Substitutions in a minibinder against an alpha/beta fold hydrolase from Microtetraspora fusca

Target sequence: MERFHLVGHSLGAVVALAAAGTRPERVLSLVAHAGWARTDPWMAFQMDLWIRLVRVDRELLARLLQVTAMGDDTLRARDLADFEQAAAGFAALMDGTEAGFVRQARADIDVDITALLPKITAPTLIISSAHDRIVPPHHQRELAASIPRADLVSLPGGHGLPFENPDLFVSTIVDHLVADGVTASAGHVSA

Starting binder: GIYFYLNIRVEPVRIKGKKQPLFIFTEDFDPDGPIYDLDDIDEILEAAEKLAEELDSDDDVIDLN

Predicted structure:
Amino acid sequence: MERFHLVGHSLGAVVALAAAGTRPERVLSLVAHAGWARTDPWMAFQMDLWIRLVRVDRELLARLLQVTAMGDDTLRARDLADFEQAAAGFAALMDGTEAGFVRQARADIDVDITALLPKITAPTLIISSAHDRIVPPHHQRELAASIPRADLVSLPGGHGLPFENPDLFVSTIVDHLVADGVTASAGHVSA
Amino acid sequence: GIYFYLNIRVEPVRIKGKKQPLFIFTEDFDPDGPIYDLDDIDEILEAAEKLAEELDSDDDVIDLN
Repeated sequence: MERFHLVGHSLGAVVALAAAGTRPERVLSLVAHAGWARTDPWMAFQMDLWIRLVRVDRELLARLLQVTAMGDDTLRARDLADFEQAAAGFAALMDGTEAGFVRQARADIDVDITALLPKITAPTLIISSAHDRIVPPHHQRELAASIPRADLVSLPGGHGLPFENPDLFVSTIVDHLVADGVTASAGHVSA
Repeated sequence: GIYFYLNIRVEPVRIKGKKQPLFIFTEDFDPDGPIYDLDDIDEILEAAEKLAEELDSDDDVIDLN
């Protein structure tokens, strides 16, 4: 029965939150980026659109994700050639993974972990991306309000923040791990 | 019953000077990748622990200082 730290992104954040609520005695600290408590009709409608698009034309889904998954600064920096290259690249990555993507989107639609959130005892950092158009910031505000020991930070960027600014994403996580005494194994004083 | 099935990438990471690991959960779209039942968190945690046992002592280490 070893204990551990958890970090999750998107649906992985939902899994991390669920684990921390189901087995709170095992979780030392928790970071959840772009997670949510319960899929609302807005998110469900978007996820259903993804499923329909990936089955019809993977490139159309890739185009939609370029404008919904990226934050304002990323989008404003792109010209049309950049958009076409990003969409083509993502569509190519999706080739042969459509079934996995559909499985993920169906799981997204059915998320409801609201009952688990009050059970989370770990020091928790909720990271919201200010321009997330897939899992909008009100979801992270709901998480932070429902978890007893939660801090909420809002970072510039979209749902794809780990891709858009990996240094900021990682440094924010590390600061939480250090601040909650995760690395406090040094300086042990014996009697 | 009907279960959620999802691909989750589970990435165990060691923290320098600590014996407790960090598990990183992200989406994974590989249709041949491991599939988990979201209703059975213990299955996911067991998978994470198995992967952590496979880490080399020098692999996937984060220094927080």

All structures and outcomes here are computed by a structural model, and none has been verified by measurement.

1. F23D changes binder Phe23, a strand residue that packs against target Phe4 and Leu6 and forms backbone hydrogen bonds with target His5 and Val7. For this binder, F23D is predicted to hinder binding greatly. The variant has no reliable pose. Probably a charge suits this hydrophobic patch poorly, and aspartate also disfavors strands.

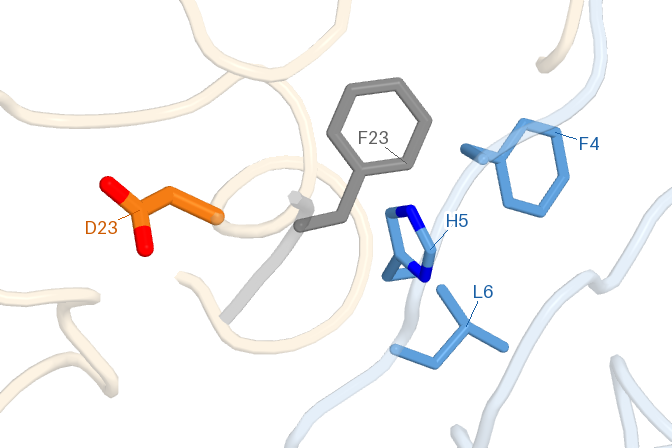
F23D, laid onto the earlier pose beside target Phe4, His5 and Leu6, with the old side chain gray, the new one orange and target residues blue. These views use one predicted model apiece and draw its polar contacts as dashes; only those that persist from model to model count as bonds in the text.

2. I8Q replaces binder Ile8, which rests against Leu11 and Val15 on a target helix. Against the running best, still the starting binder, I8Q likely loses on binding. Gln8 makes no lasting contact, and binder Asn7 loses its hydrogen bonds to target Arg103 and Gln104. A polar amide is presumably a poor cover for these nonpolar residues.

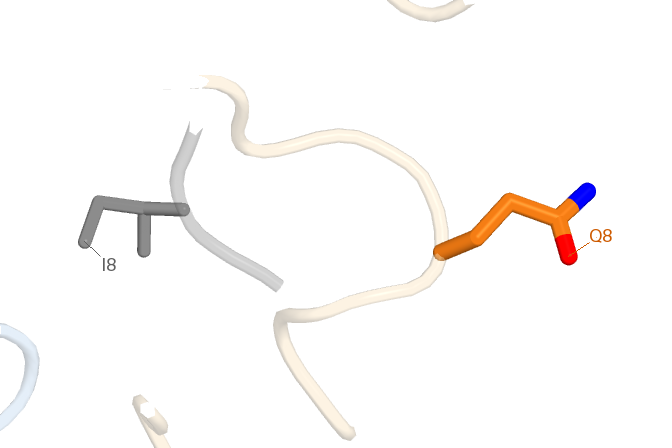
I8Q, with the old binder laid onto the new pose and no target residue near enough to draw.

3. F23E returns to the binder ring that lies against target Phe4 and Leu6. The predicted interaction loses much strength against the running best. Again the model cannot place the binder with confidence. Glutamate is longer than aspartate and more comfortable in strands, so the shared problem is probably trading a hydrophobic ring for a charge.

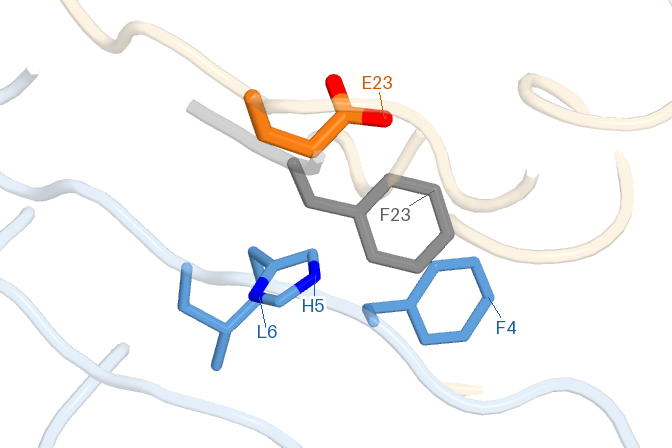
F23E beside target Phe4, His5 and Leu6.

4. K18W alters binder Lys18, a strand residue that only grazes target Gly181. I'd call K18W neutral for predicted binding, and it is not kept. Trp18 packs against target His5, Leu177 and Gly181, but binder Ile15 loses His5 and binder Asp28 loses its backbone hydrogen bond to target Gln104. The gains and losses may simply cancel.

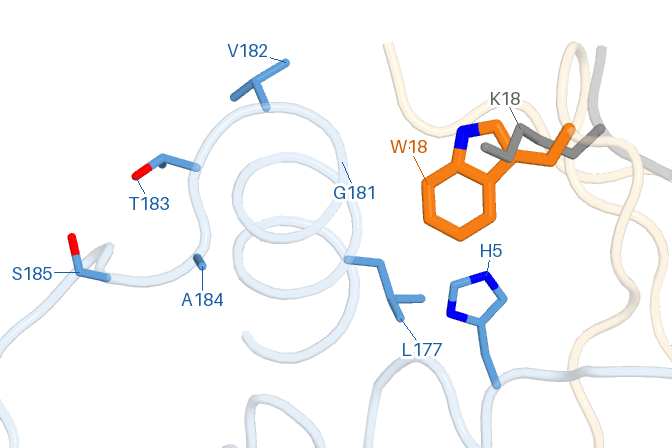
K18W with target His5, Leu177 and Gly181 through Ser185.

5. F4Y adds a hydroxyl to binder Phe4, a loop residue touching target Ala107 and Asp110. F4Y is likely an improvement, and it becomes the running best. Tyr4 keeps only the Asp110 contact, and binder Asp28 loses its bond to target Gln104. A more polar ring might suit an aspartate neighbor, but the contacts do not explain the gain.

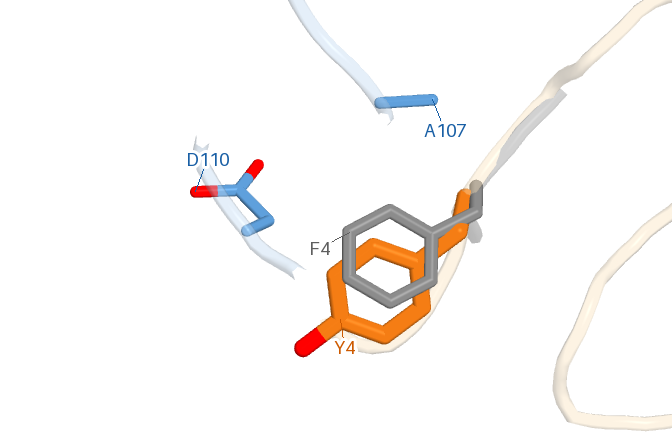
F4Y near target Ala107 and Asp110.

6. L45Q+L64M changes two binder leucines: helical Leu45, against target Phe4 and Arg23, and loop residue Leu64, against target Val174, Leu177 and Val178. The pair is likely, relative to the running best, very detrimental to binding. Both new residues keep those partners, but binder Ile41 loses target Ala18 and binder Ile44 loses target Val15. The binder helix may sit less snugly, though neither substitution can be blamed alone.

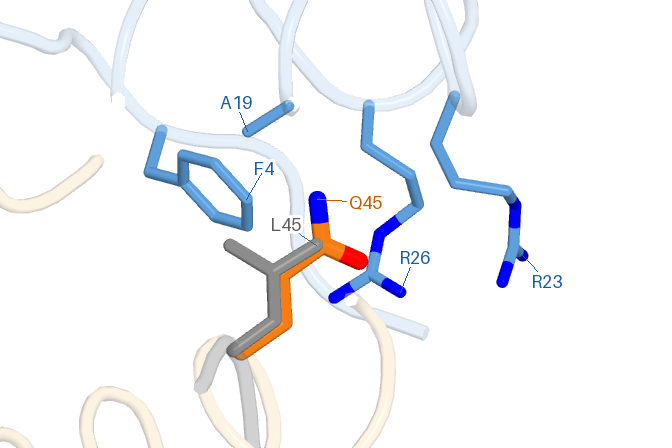
L45Q among target Phe4, Ala19, Arg23 and Arg26.

7. F25V shrinks binder Phe25, a strand residue that packs against target Leu6, Gly12, Val15 and Ala16 while its backbone pairs with target Val7 and His9. For this binder, F25V is expected to hinder binding. Val25 preserves the pairing but no longer reaches Leu6 or Ala16. It probably underfills the space between the target's strand and helix.

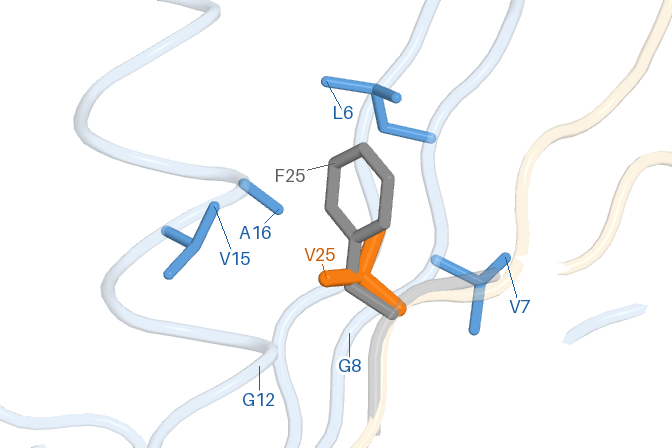
F25V with target Leu6, Val7, Gly12, Val15 and Ala16.

8. N7D puts a charge on binder Asn7, a strand residue hydrogen-bonded to target Arg103. Against the running best, N7D likely loses on binding. Asp7 forms a salt bridge with Arg103 and has a backbone hydrogen bond to target Gln104, so the contacts do not account for the loss. Perhaps the bridge fails to repay the cost of stripping water from the charge.

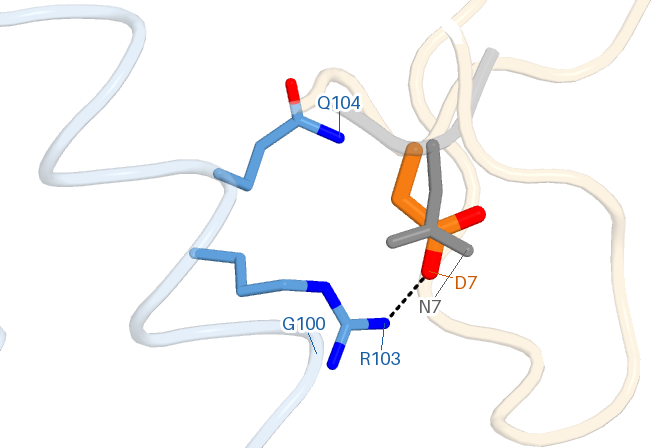
N7D near target Gly100, Arg103 and Gln104.

9. F25L+D28M replaces the binder ring between target Leu6 and the Gly12 helix, along with binder Asp28, a loop residue that just brushes target Gln104. The modelled interaction loses strength against the running best. Met28 also only brushes Gln104, while Leu25 keeps target Gly12, Val15 and Ala16 but misses Leu6. This echoes valine and suggests that position 25 needs a ring's reach, although D28M may contribute.

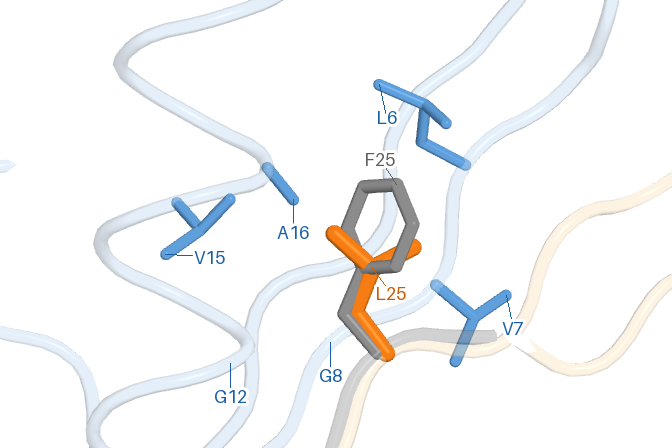
F25L with target Leu6, Val7, Gly12, Val15 and Ala16.

10. E49V changes binder Glu49, a helix residue that forms a salt bridge with target Arg26 but lies near the like-charged target Glu2. I'd call E49V neutral for predicted binding, and the running best stands. Val49 packs against Glu2, and binder Glu46 takes over the bridge to Arg26. That handover, with the repulsion relieved, may explain the tie.

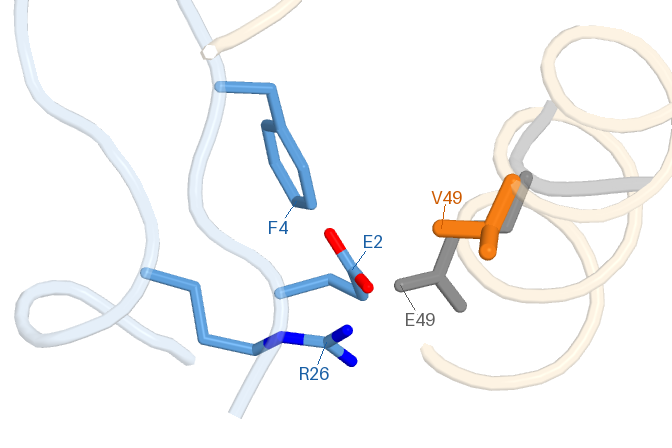
E49V near target Glu2, Phe4 and Arg26.

11. L64K acts alone on binder Leu64, which lies against target Val174, Leu177 and Val178. L64K is likely a setback. Lys64 makes only glancing contact with target Val174 and Asp175. Its charged tip probably favors water, leaving the hydrophobic patch uncovered.

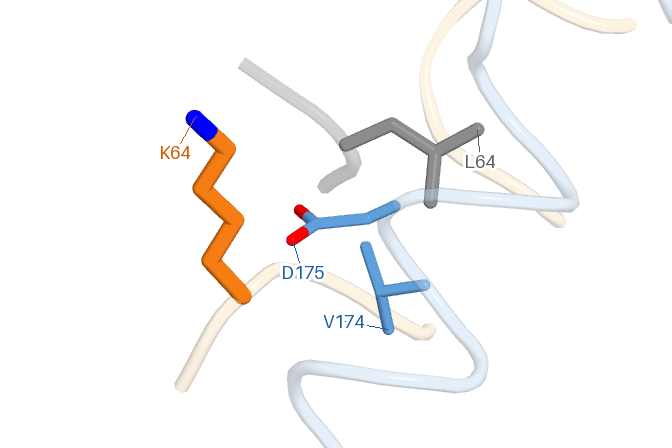
L64K near target Val174 and Asp175, with the old binder laid onto the new pose.

12. Y4F+F25Y removes the hydroxyl from binder Tyr4, which touches target Asp110, and adds one to binder Phe25, between the target's strand and helix. The pair is likely, relative to the running best, highly beneficial for binding, and it becomes the new running best. Tyr25 keeps all of phenylalanine's contacts, while the binder's N-terminal segment rearranges. Binder Phe4 replaces Ile8 against target Leu11 and Val15, binder Ile2 reaches target Ala107, and binder Tyr5 gains packing on target Gly100 and a backbone hydrogen bond to target Gln104. Because Y4F restores the starting residue, F25Y alone separates this variant from the start. No hydrogen bond appears for the new hydroxyl, so how it would prompt the rearrangement is unclear.

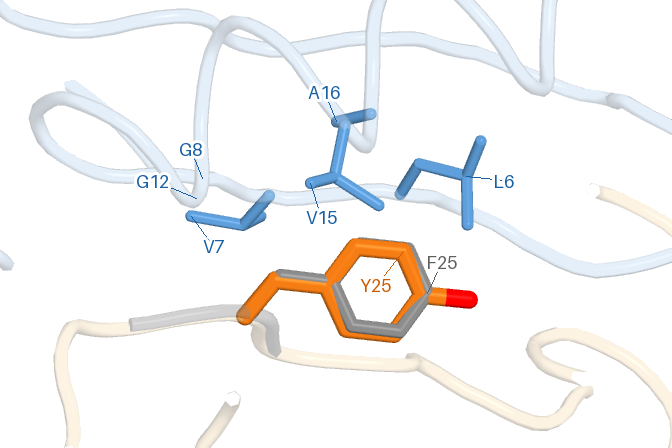
F25Y with target Leu6, Val7, Gly12, Val15 and Ala16.

13. E27P replaces binder Glu27, a loop residue near target Asp108 that packs against target Leu11 and hydrogen-bonds to both that residue's backbone and target Gln104. For this binder, E27P is predicted to hinder binding severely. Pro27 touches target His9 and Ser10 instead, and binder Phe4 leaves target Leu11 and Val15. Losing the hydrogen bonds and stiffening the loop probably outweigh any relief from repulsion by Asp108.

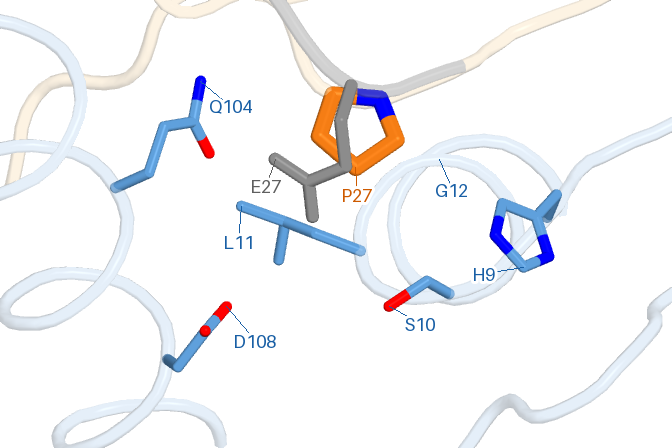
E27P among target His9, Ser10, Leu11, Gly12, Gln104 and Asp108.

14. Y25F+D59E takes the hydroxyl off binder Tyr25, beside target Leu6 and Gly12, and lengthens binder Asp59, a loop residue with no stable target contact. Against the running best, the pair likely loses heavily on binding. Phe25 keeps the same partners and Glu59 gains none, yet the pose shifts: binder Phe4 leaves target Leu11 and Val15, and binder Ile2 leaves target Ala107. Y25F is the likelier cause, though it is not isolated here.

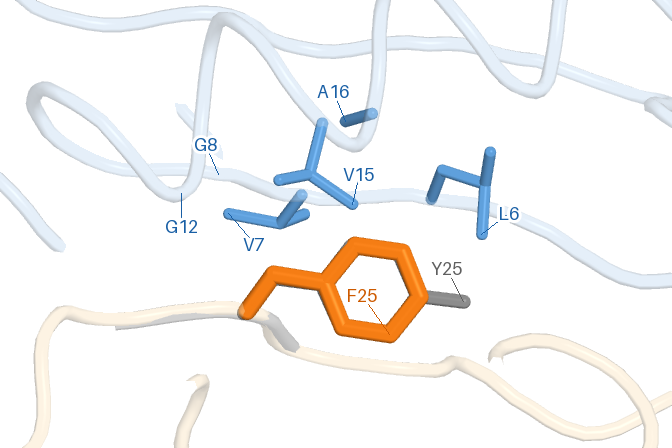
Y25F with target Leu6, Val7, Gly12, Val15 and Ala16.

15. Y5N+Y25F makes the same change at position 25 and replaces binder Tyr5, which packs against target Gly100, Arg103 and Gln104 and has a backbone hydrogen bond to Gln104. The computed interaction loses a great deal of strength against the running best. Asn5 merely skims target Arg103 and Ala107, the pose shifts, and binder Phe4 again loses target Leu11. Either substitution could contribute, but both variants that revert Tyr25 disturb the N-terminal packing.

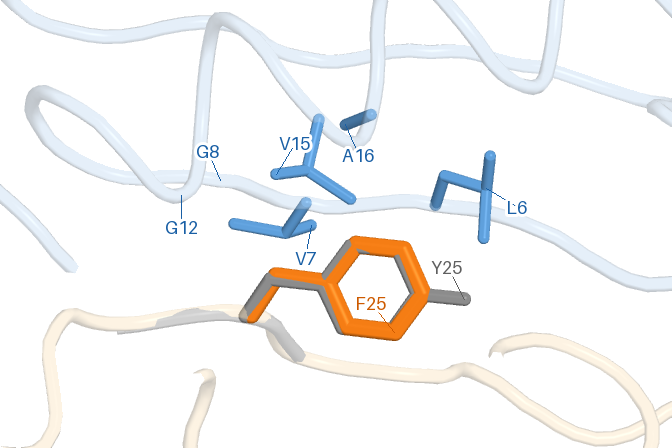
Y25F beside target Leu6, Gly12, Val15 and Ala16.

The best design overall is variant 12, which differs from the start only by F25Y and is predicted to bind far better.

Final binder: GIYFYLNIRVEPVRIKGKKQPLFIYTEDFDPDGPIYDLDDIDEILEAAEKLAEELDSDDDVIDLN

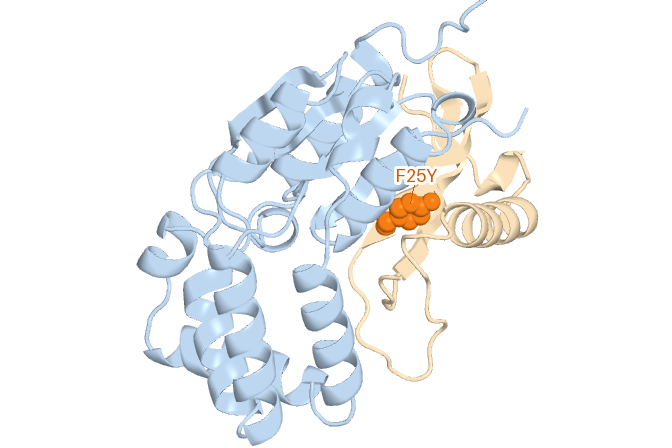
The whole final complex, with the target pale blue, the binder pale orange and the side chain that differs from the start as orange spheres.

The predictions favor a binder that pairs a strand with the target's backbone at His5, Val7 and His9 and covers the adjoining nonpolar surface with rings. On the binder, that means phenylalanine at 23 and, above all, tyrosine at 25, where phenylalanine does less well and smaller side chains miss target Leu6. In the best model, binder Phe4 covers target Leu11 and Val15, binder Tyr5 lies along target Gly100, Arg103 and Gln104, and binder Glu27 supplies hydrogen bonds. The predictions also favor keeping leucine at binder position 64 and, more tentatively, 45, while 18 and 49 each tolerate a hydrophobic replacement. They argue against charges on the hydrophobic patches at binder positions 23 and 64, glutamine at 8, proline at 27, and aspartate at 7 despite its salt bridge.